# Side-chain substitutions in a minibinder against a Sphingomonadales toxin

A histidine stands on one helix of the target, a toxin from Sphingomonadales, offering a flat ring for a binder's side chains to lean on. The site around it combines helical surface, partly hydrophobic and partly charged, with the edge of a β-strand.

Target sequence: MSSYKISQRADEDILSIARYTIATFGAQQAEIYHAGLHKTFDFLASNPAAARERTEIDPPVRAHRYQSHLVVYEIAENGDVLILRVPHAKTDWLND

Starting design, an 85-residue minibinder: SIFMSKKNKELEKIAEEIIEAAEKGDEKEVEKLLKELKEEARRVAEAASGPEAAFFIMIRAADMFYILSQDANKNVTLYSSPIVN

Structure prediction before any mutation:
Amino acid sequence: MSSYKISQRADEDILSIARYTIATFGAQQAEIYHAGLHKTFDFLASNPAAARERTEIDPPVRAHRYQSHLVVYEIAENGDVLILRVPHAKTDWLND
Amino acid sequence: SIFMSKKNKELEKIAEEIIEAAEKGDEKEVEKLLKELKEEARRVAEAASGPEAAFFIMIRAADMFYILSQDANKNVTLYSSPIVN
């Protein structure tokens, strides 16, 4: 069974989301959002090919929608999922 | 580093101990402290009611990310993942 890891950039994205969701929606809604986000990482670890590889991007990545965000990831050679970024779905995350 | 959705001195102290143990590579102490964190989170939840029981803690300790999540029904879940570059 494959596992997942998060990049330093994804870690920073997750922290930014946490600050925003607490400030905007309060602790209960933020907890719901983040529990769902981390369950999504578990889902991708178990289903690495759930999103198509976007070969128009160099290097190619996969992007899976979770609520208002995209989980941008790649599959490592050992089969592990590497979570690269978690940008807001409406941002131009390719030029970040 | 530590991010908490609600301030709590006892939870913060345990989280700081997790960071210190992780930096020393003491995996057994980290495991022990994570269990203590879960237990303390449940005590905080029992003192609260309804939506006020919900909170989460994110801990970045050495090369590991931990999130402890407690929902409004007082269910506690721990997520963890390595952080890589």

All structures here are computer models, and every effect on binding is predicted from them rather than measured.

The histidine is target His38, which lies against binder Phe65, Ile67 and Tyr79. Binder Phe3, Phe56 and Met58 cover the helical surface around target Ala18, while binder residues 81 to 84 run alongside the target's strand. Each variant is made from the best design so far and compared with it.

## 1. F55L

Binder Phe55, on the second strand, only grazes target Glu31. F55L exchanges its aromatic ring for a smaller, branched hydrocarbon.

Predicted affinity falls sharply, and the starting design stays. The variant cannot be placed on the target with confidence, so its contacts are unknown. The faint contact with Glu31 hardly explains so large a loss. The ring may instead support the binder's own fold.

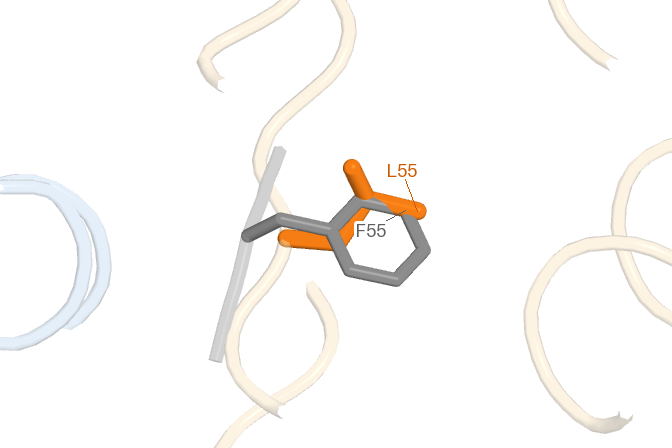
F55L overlaid on the earlier design's pose, with the old side chain gray and the new one orange; target residues, blue in these close-ups, are too distant to be drawn here. Only one of the repeated predictions is pictured each time, with dashes for its possible hydrogen bonds; the description keeps to bonds found in a majority of the models.

## 2. S5V

Binder Ser5 sits in a loop and rests against target Ile22. S5V replaces this small polar residue with a hydrophobic valine.

The variant is a poorer predicted binder and is set aside. Its modelled position is uncertain. Valine beside isoleucine looks like a natural match, but valine branches close to the backbone and may restrict a loop shape that serine allows.

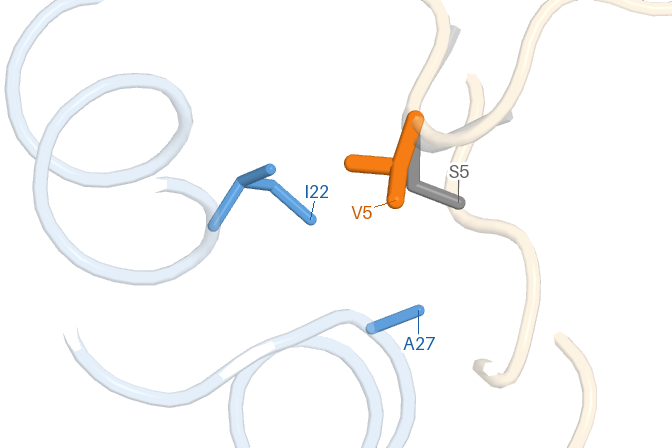
S5V overlaid on the earlier design's pose, with target Ile22 and Ala27.

## 3. F55A

F55A trims binder Phe55, with its marginal contact to target Glu31, to a methyl group.

Computed binding goes down steeply, so phenylalanine stays. No reliable arrangement of the complex emerges. Alanine removes most of the side chain's volume and is less inclined to form strands, and either change could unsettle this part of the binder.

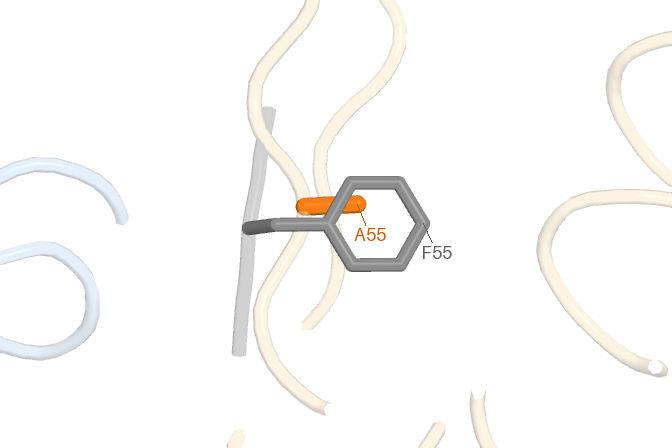
F55A overlaid on the earlier design's pose, with no target residue near enough to draw.

## 4. F56I

Binder Phe56, on the second strand, reaches target Ala18 and Ile22 on one helix and Ala30, Glu31 and His34 on the next. F56I keeps the position hydrophobic while changing its shape.

The substitution is predicted to be very damaging and is dropped. There is no dependable model of the new contacts. A reasonable inference is that the broad ring spans the two helices in a way the shorter isoleucine cannot.

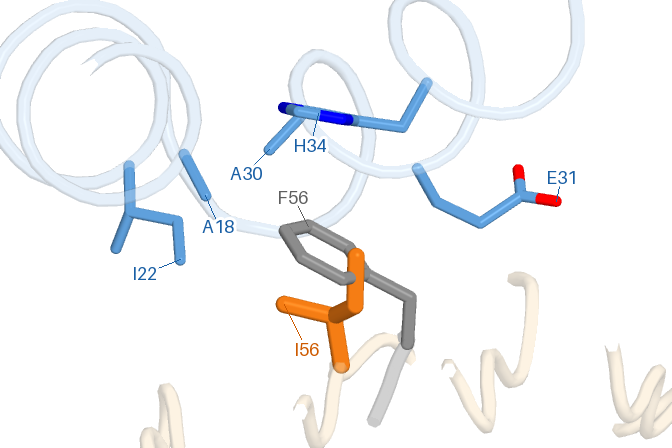
F56I with target Ala18, Ile22, Ala30, Glu31 and His34.

## 5. A72K

Binder Ala72 lies in a loop, touching target Gln28. A72K introduces a long, flexible, positively charged side chain.

This is a much poorer predicted binder, and alanine remains. Where the variant sits on the target is unclear. Lysine can hydrogen-bond to glutamine in principle, but it may be too large for the space this loop leaves.

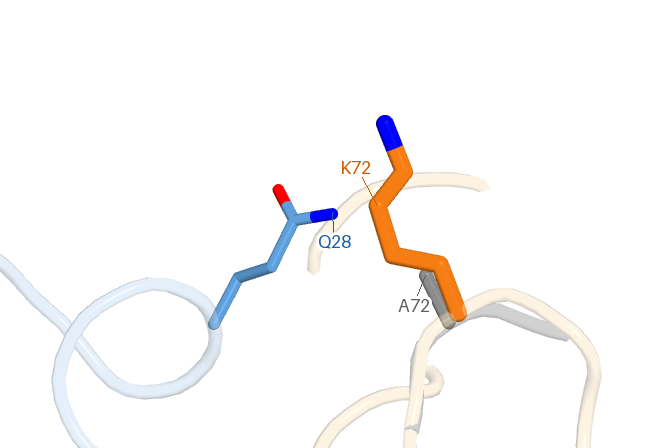
A72K overlaid on the earlier design's pose, with target Gln28.

## 6. Y79S

Binder Tyr79, on the fourth strand, leans on target His38. Y79S retains a hydroxyl group and removes the ring that carries it.

Predicted affinity falls a long way, and the variant is discarded. Although no trustworthy pose is available, serine is probably too short to cover the histidine as tyrosine does.

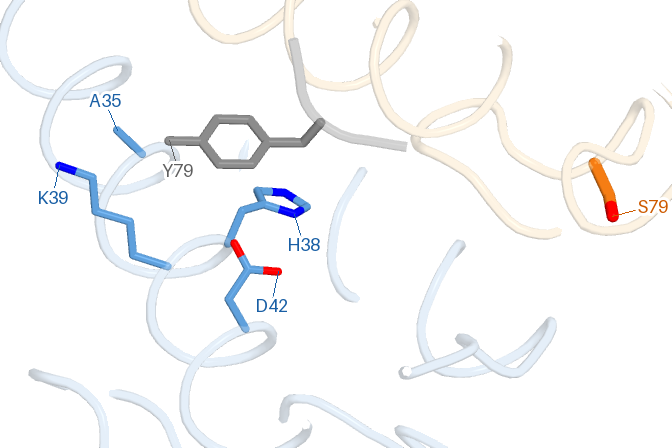
Y79S overlaid on the earlier design's pose, with target Ala35, His38, Lys39 and Asp42.

## 7. D71G

Binder Asp71, on the third strand, just brushes target Glu31. D71G removes the side chain along with its negative charge.

Computed binding goes far down, so aspartate is kept. The complex is no longer modelled with confidence, and the slight original contact does not explain why. Any relief of repulsion between the two acids may be outweighed by glycine's flexibility, which tends to loosen strands.

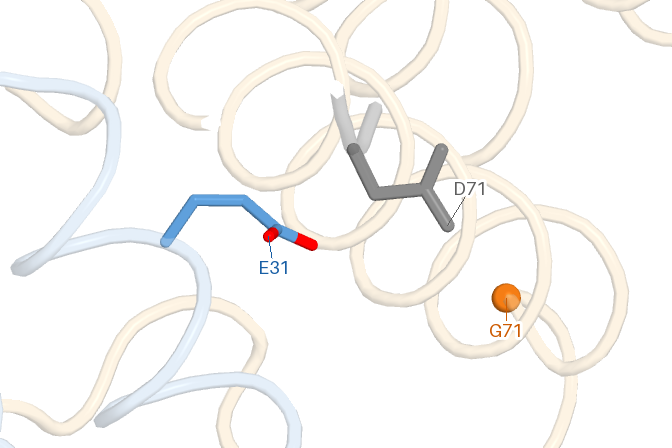
D71G overlaid on the earlier design's pose, with target Glu31.

## 8. S81P

Binder Ser81, on the fourth strand, rests against target Tyr4 and hydrogen-bonds to the backbone of Tyr4 and Ile6. S81P puts in proline, whose side chain closes onto its own backbone nitrogen.

The change is predicted to be severely damaging and is not carried forward. The variant has no well-defined pose. Proline has neither a hydroxyl nor a backbone NH to donate, and its rigid ring probably distorts the pairing with the target's strand.

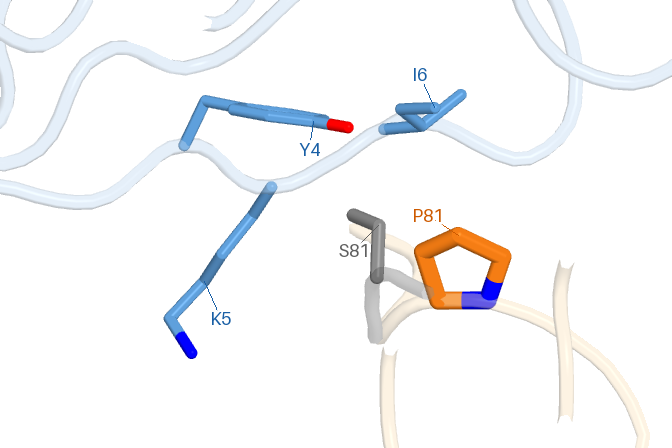
S81P with target Tyr4, Lys5 and Ile6.

## 9. F55I

F55I places isoleucine, a hydrophobic residue common in strands, where binder Phe55 skims target Glu31.

The result is a far poorer predicted binder, and the starting design stands. Its placement is again uncertain. Because isoleucine suits strands well, strand preference alone cannot explain the losses at this position. The ring's size or flatness seems more likely to matter.

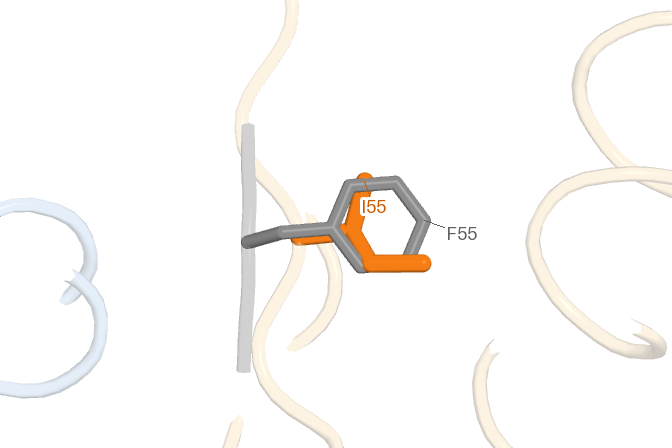
F55I overlaid on the earlier design's pose, with no target residue within drawing distance.

## 10. A54K

Binder Ala54, in the loop leading into the second strand, contacts target Gln28. A54K lengthens the side chain and adds a positive charge.

Predicted affinity falls heavily, and lysine is not adopted. The modelling settles on no convincing complex. Target Glu31 is a potential charge partner nearby, but nothing shows that lysine engages it, and the cause of the loss remains open.

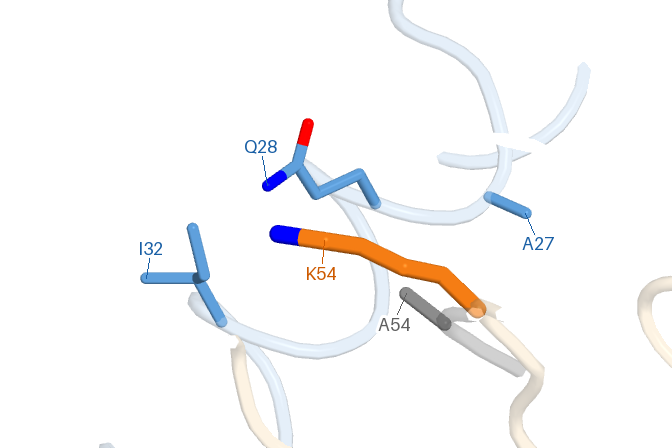
A54K overlaid on the earlier design's pose, with target Ala27, Gln28 and Ile32.

## 11. Q70R

Binder Gln70, on the third strand, makes only glancing contact with target Glu31. Q70R swaps its neutral amide for a positively charged guanidinium group.

Computed binding goes down markedly, so glutamine stays. Without a reliable pose, the contacts offer no explanation. Opposite charges need suitable geometry to form a salt bridge, and being neighbours does not guarantee it.

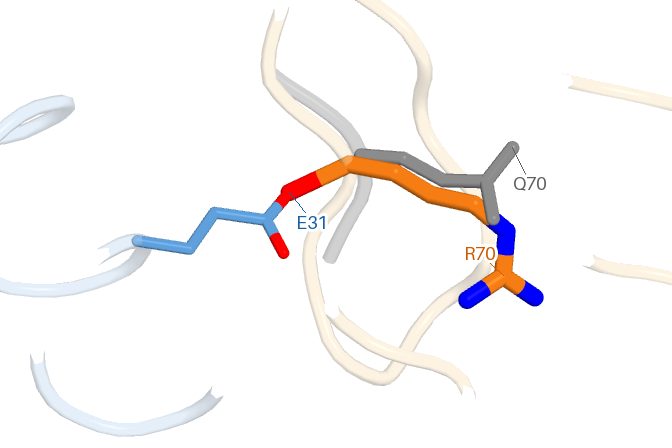
Q70R with target Glu31.

## 12. F55N

F55N puts a small polar amide in place of binder Phe55, at the fringe of target Glu31.

The substitution is predicted to be highly damaging and is set aside. It too leaves the pose unresolved. Leucine, alanine, isoleucine and asparagine differ widely, yet all lack the large aromatic ring, which fits a structural role for that ring within the binder.

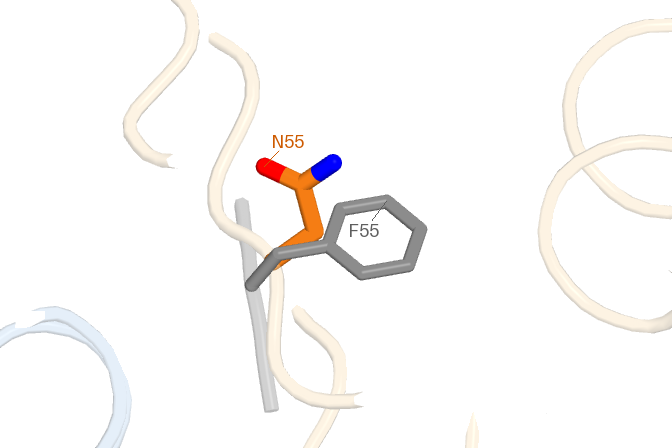
F55N overlaid on the earlier design's pose, with no target residue close enough to show.

## 13. I67L

Binder Ile67, on the third strand, lies against target His38. I67L keeps the same atoms and moves the branch one carbon farther from the backbone.

Predicted affinity rises greatly, and this variant becomes the best design so far. Leu67 touches target His34 as well as His38, and nearby binder Phe65 gains a contact with target Ile14. Since size and hydrophobicity hardly change, the likely cause is shape: leucine may let this cluster of side chains settle more snugly against the helices.

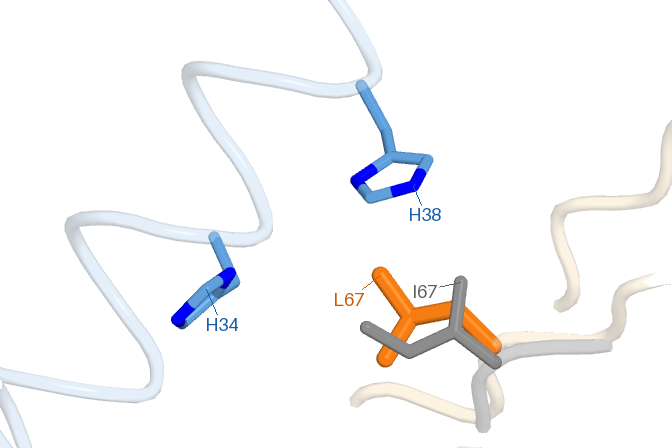
I67L with target His34 and His38.

## 14. P82E

In the design now carrying Leu67, binder Pro82 on the fourth strand rests on target Lys5, and its backbone hydrogen-bonds to that of target Ile6. P82E substitutes a flexible, negatively charged glutamate.

The variant is a much poorer predicted binder, so proline is retained. No secure pose shows whether glutamate reaches the lysine. Proline may hold the backbone in a shape suited to strand pairing here, although it is predicted to be damaging just one position earlier.

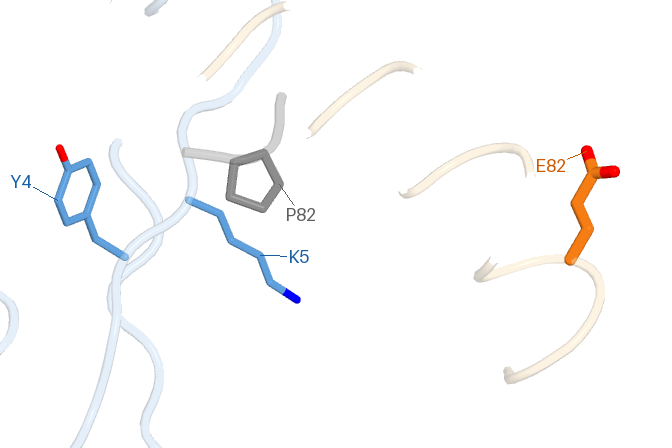
P82E overlaid on the earlier design's pose, with target Tyr4 and Lys5.

## 15. F55L

F55L is now made in the Leu67 design, where binder Phe55 still has only a faint contact with target Glu31.

Computed binding again goes down sharply, and the Leu67 design stays as it is. The variant's position on the target is doubtful. Whatever the ring contributes, the altered packing around position 67 apparently cannot replace it.

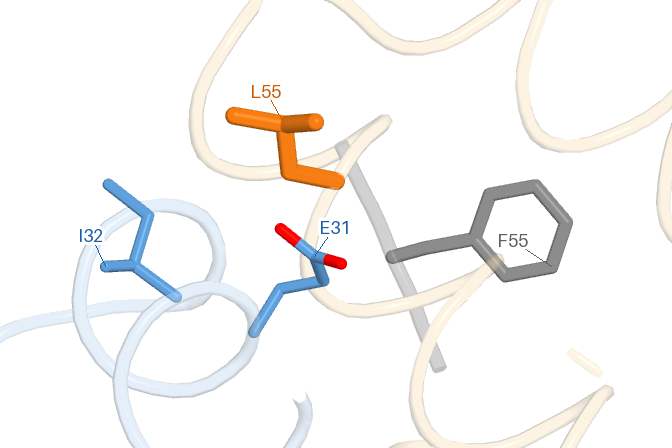
F55L overlaid on the earlier design's pose, with target Glu31 and Ile32.

## 16. S81A

In the Leu67 design, binder Ser81 touches target Tyr4 but lacks the hydrogen bonds to the target's backbone seen in the starting model. S81A removes its hydroxyl.

The substitution is predicted to be advantageous, making I67L/S81A the best design so far. Ala81 lies against both Tyr4 and Ile6 of the target. A hydroxyl without a partner is costly to bury, so a methyl group probably suits these neighbours better. Unlike proline, alanine also keeps an ordinary backbone with its NH.

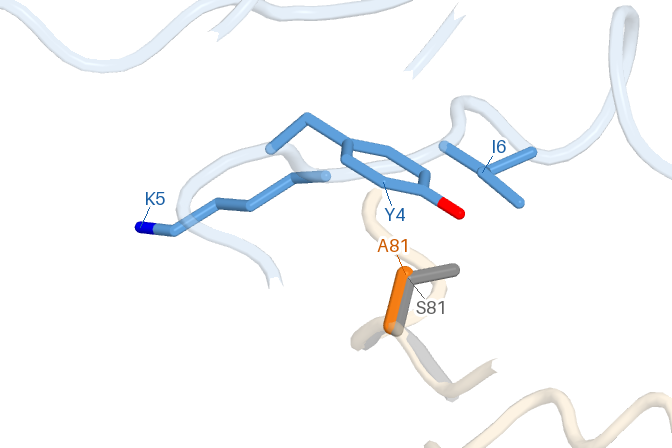
S81A with target Tyr4, Lys5 and Ile6.

## 17. A54R

In the I67L/S81A design, binder Ala54 still meets target Gln28 from its loop. A54R installs a long, positively charged arginine.

The change is predicted to be tolerated, with computed binding about the same, and alanine stays. Arg54 contacts target Gln28, Glu31 and Ile32 and forms a salt bridge with Glu31. The cost of immobilising arginine and stripping water from the charges may cancel these gains. Lysine fares much worse here, but in the starting design, so the difference could come from either the side chain or the background.

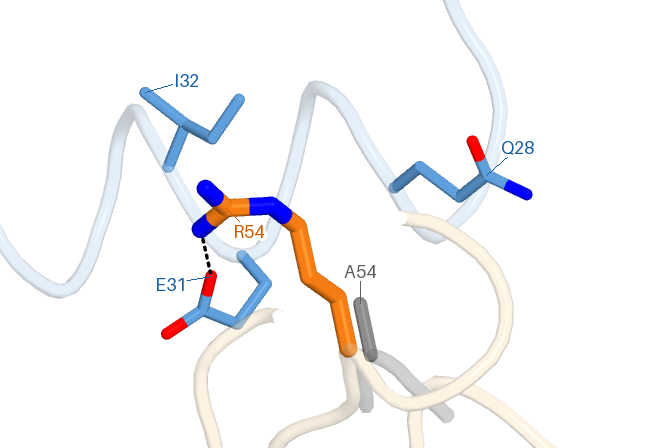
A54R with target Gln28, Glu31 and Ile32.

## The resulting design

The best design overall is I67L/S81A, a far better predicted binder than the start, with a confidently modelled interface.

Final sequence: SIFMSKKNKELEKIAEEIIEAAEKGDEKEVEKLLKELKEEARRVAEAASGPEAAFFIMIRAADMFYLLSQDANKNVTLYSAPIVN

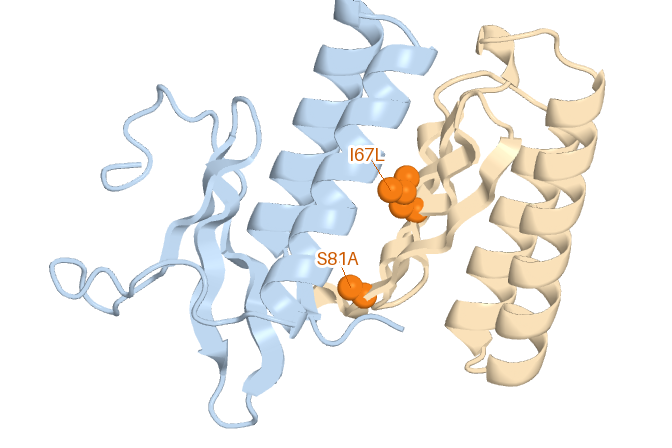
The whole final complex, with the target pale blue, the binder pale orange and the side chains of binder Leu67 and Ala81 as orange spheres.

## What this target wants from a binder

On the helices, the predictions favor hydrophobic side chains of particular shapes. Binder Phe56 bridges from target Ala18 and Ile22 to His34, flanked by binder Phe3 and Met58. Around target His38, they favor tyrosine over serine at binder position 79 and leucine over isoleucine at 67, alongside Phe65. The contact between Leu67 and target His34 is absent from the final model, whereas that between Phe65 and target Ile14 persists, so the fit of the whole cluster may be what counts.

Along the target's strand, the predictions favor a small nonpolar alanine at binder position 81 and proline at 82, with Pro82 and Val84 supplying backbone hydrogen bonds. Elsewhere, binder Arg60 forms a salt bridge with target Asp11, and binder Ser69 hydrogen-bonds to target Glu31, though no variant tests either.

The predictions also favor keeping binder Phe55, Gln70 and Asp71, despite how little they touch the target. They argue against removing the rings at 55, 56 and 79, and against valine at 5, proline at 81 and glutamate at 82. Added positive charge near target Gln28 and Glu31 is predicted to be damaging or, at best, tolerated.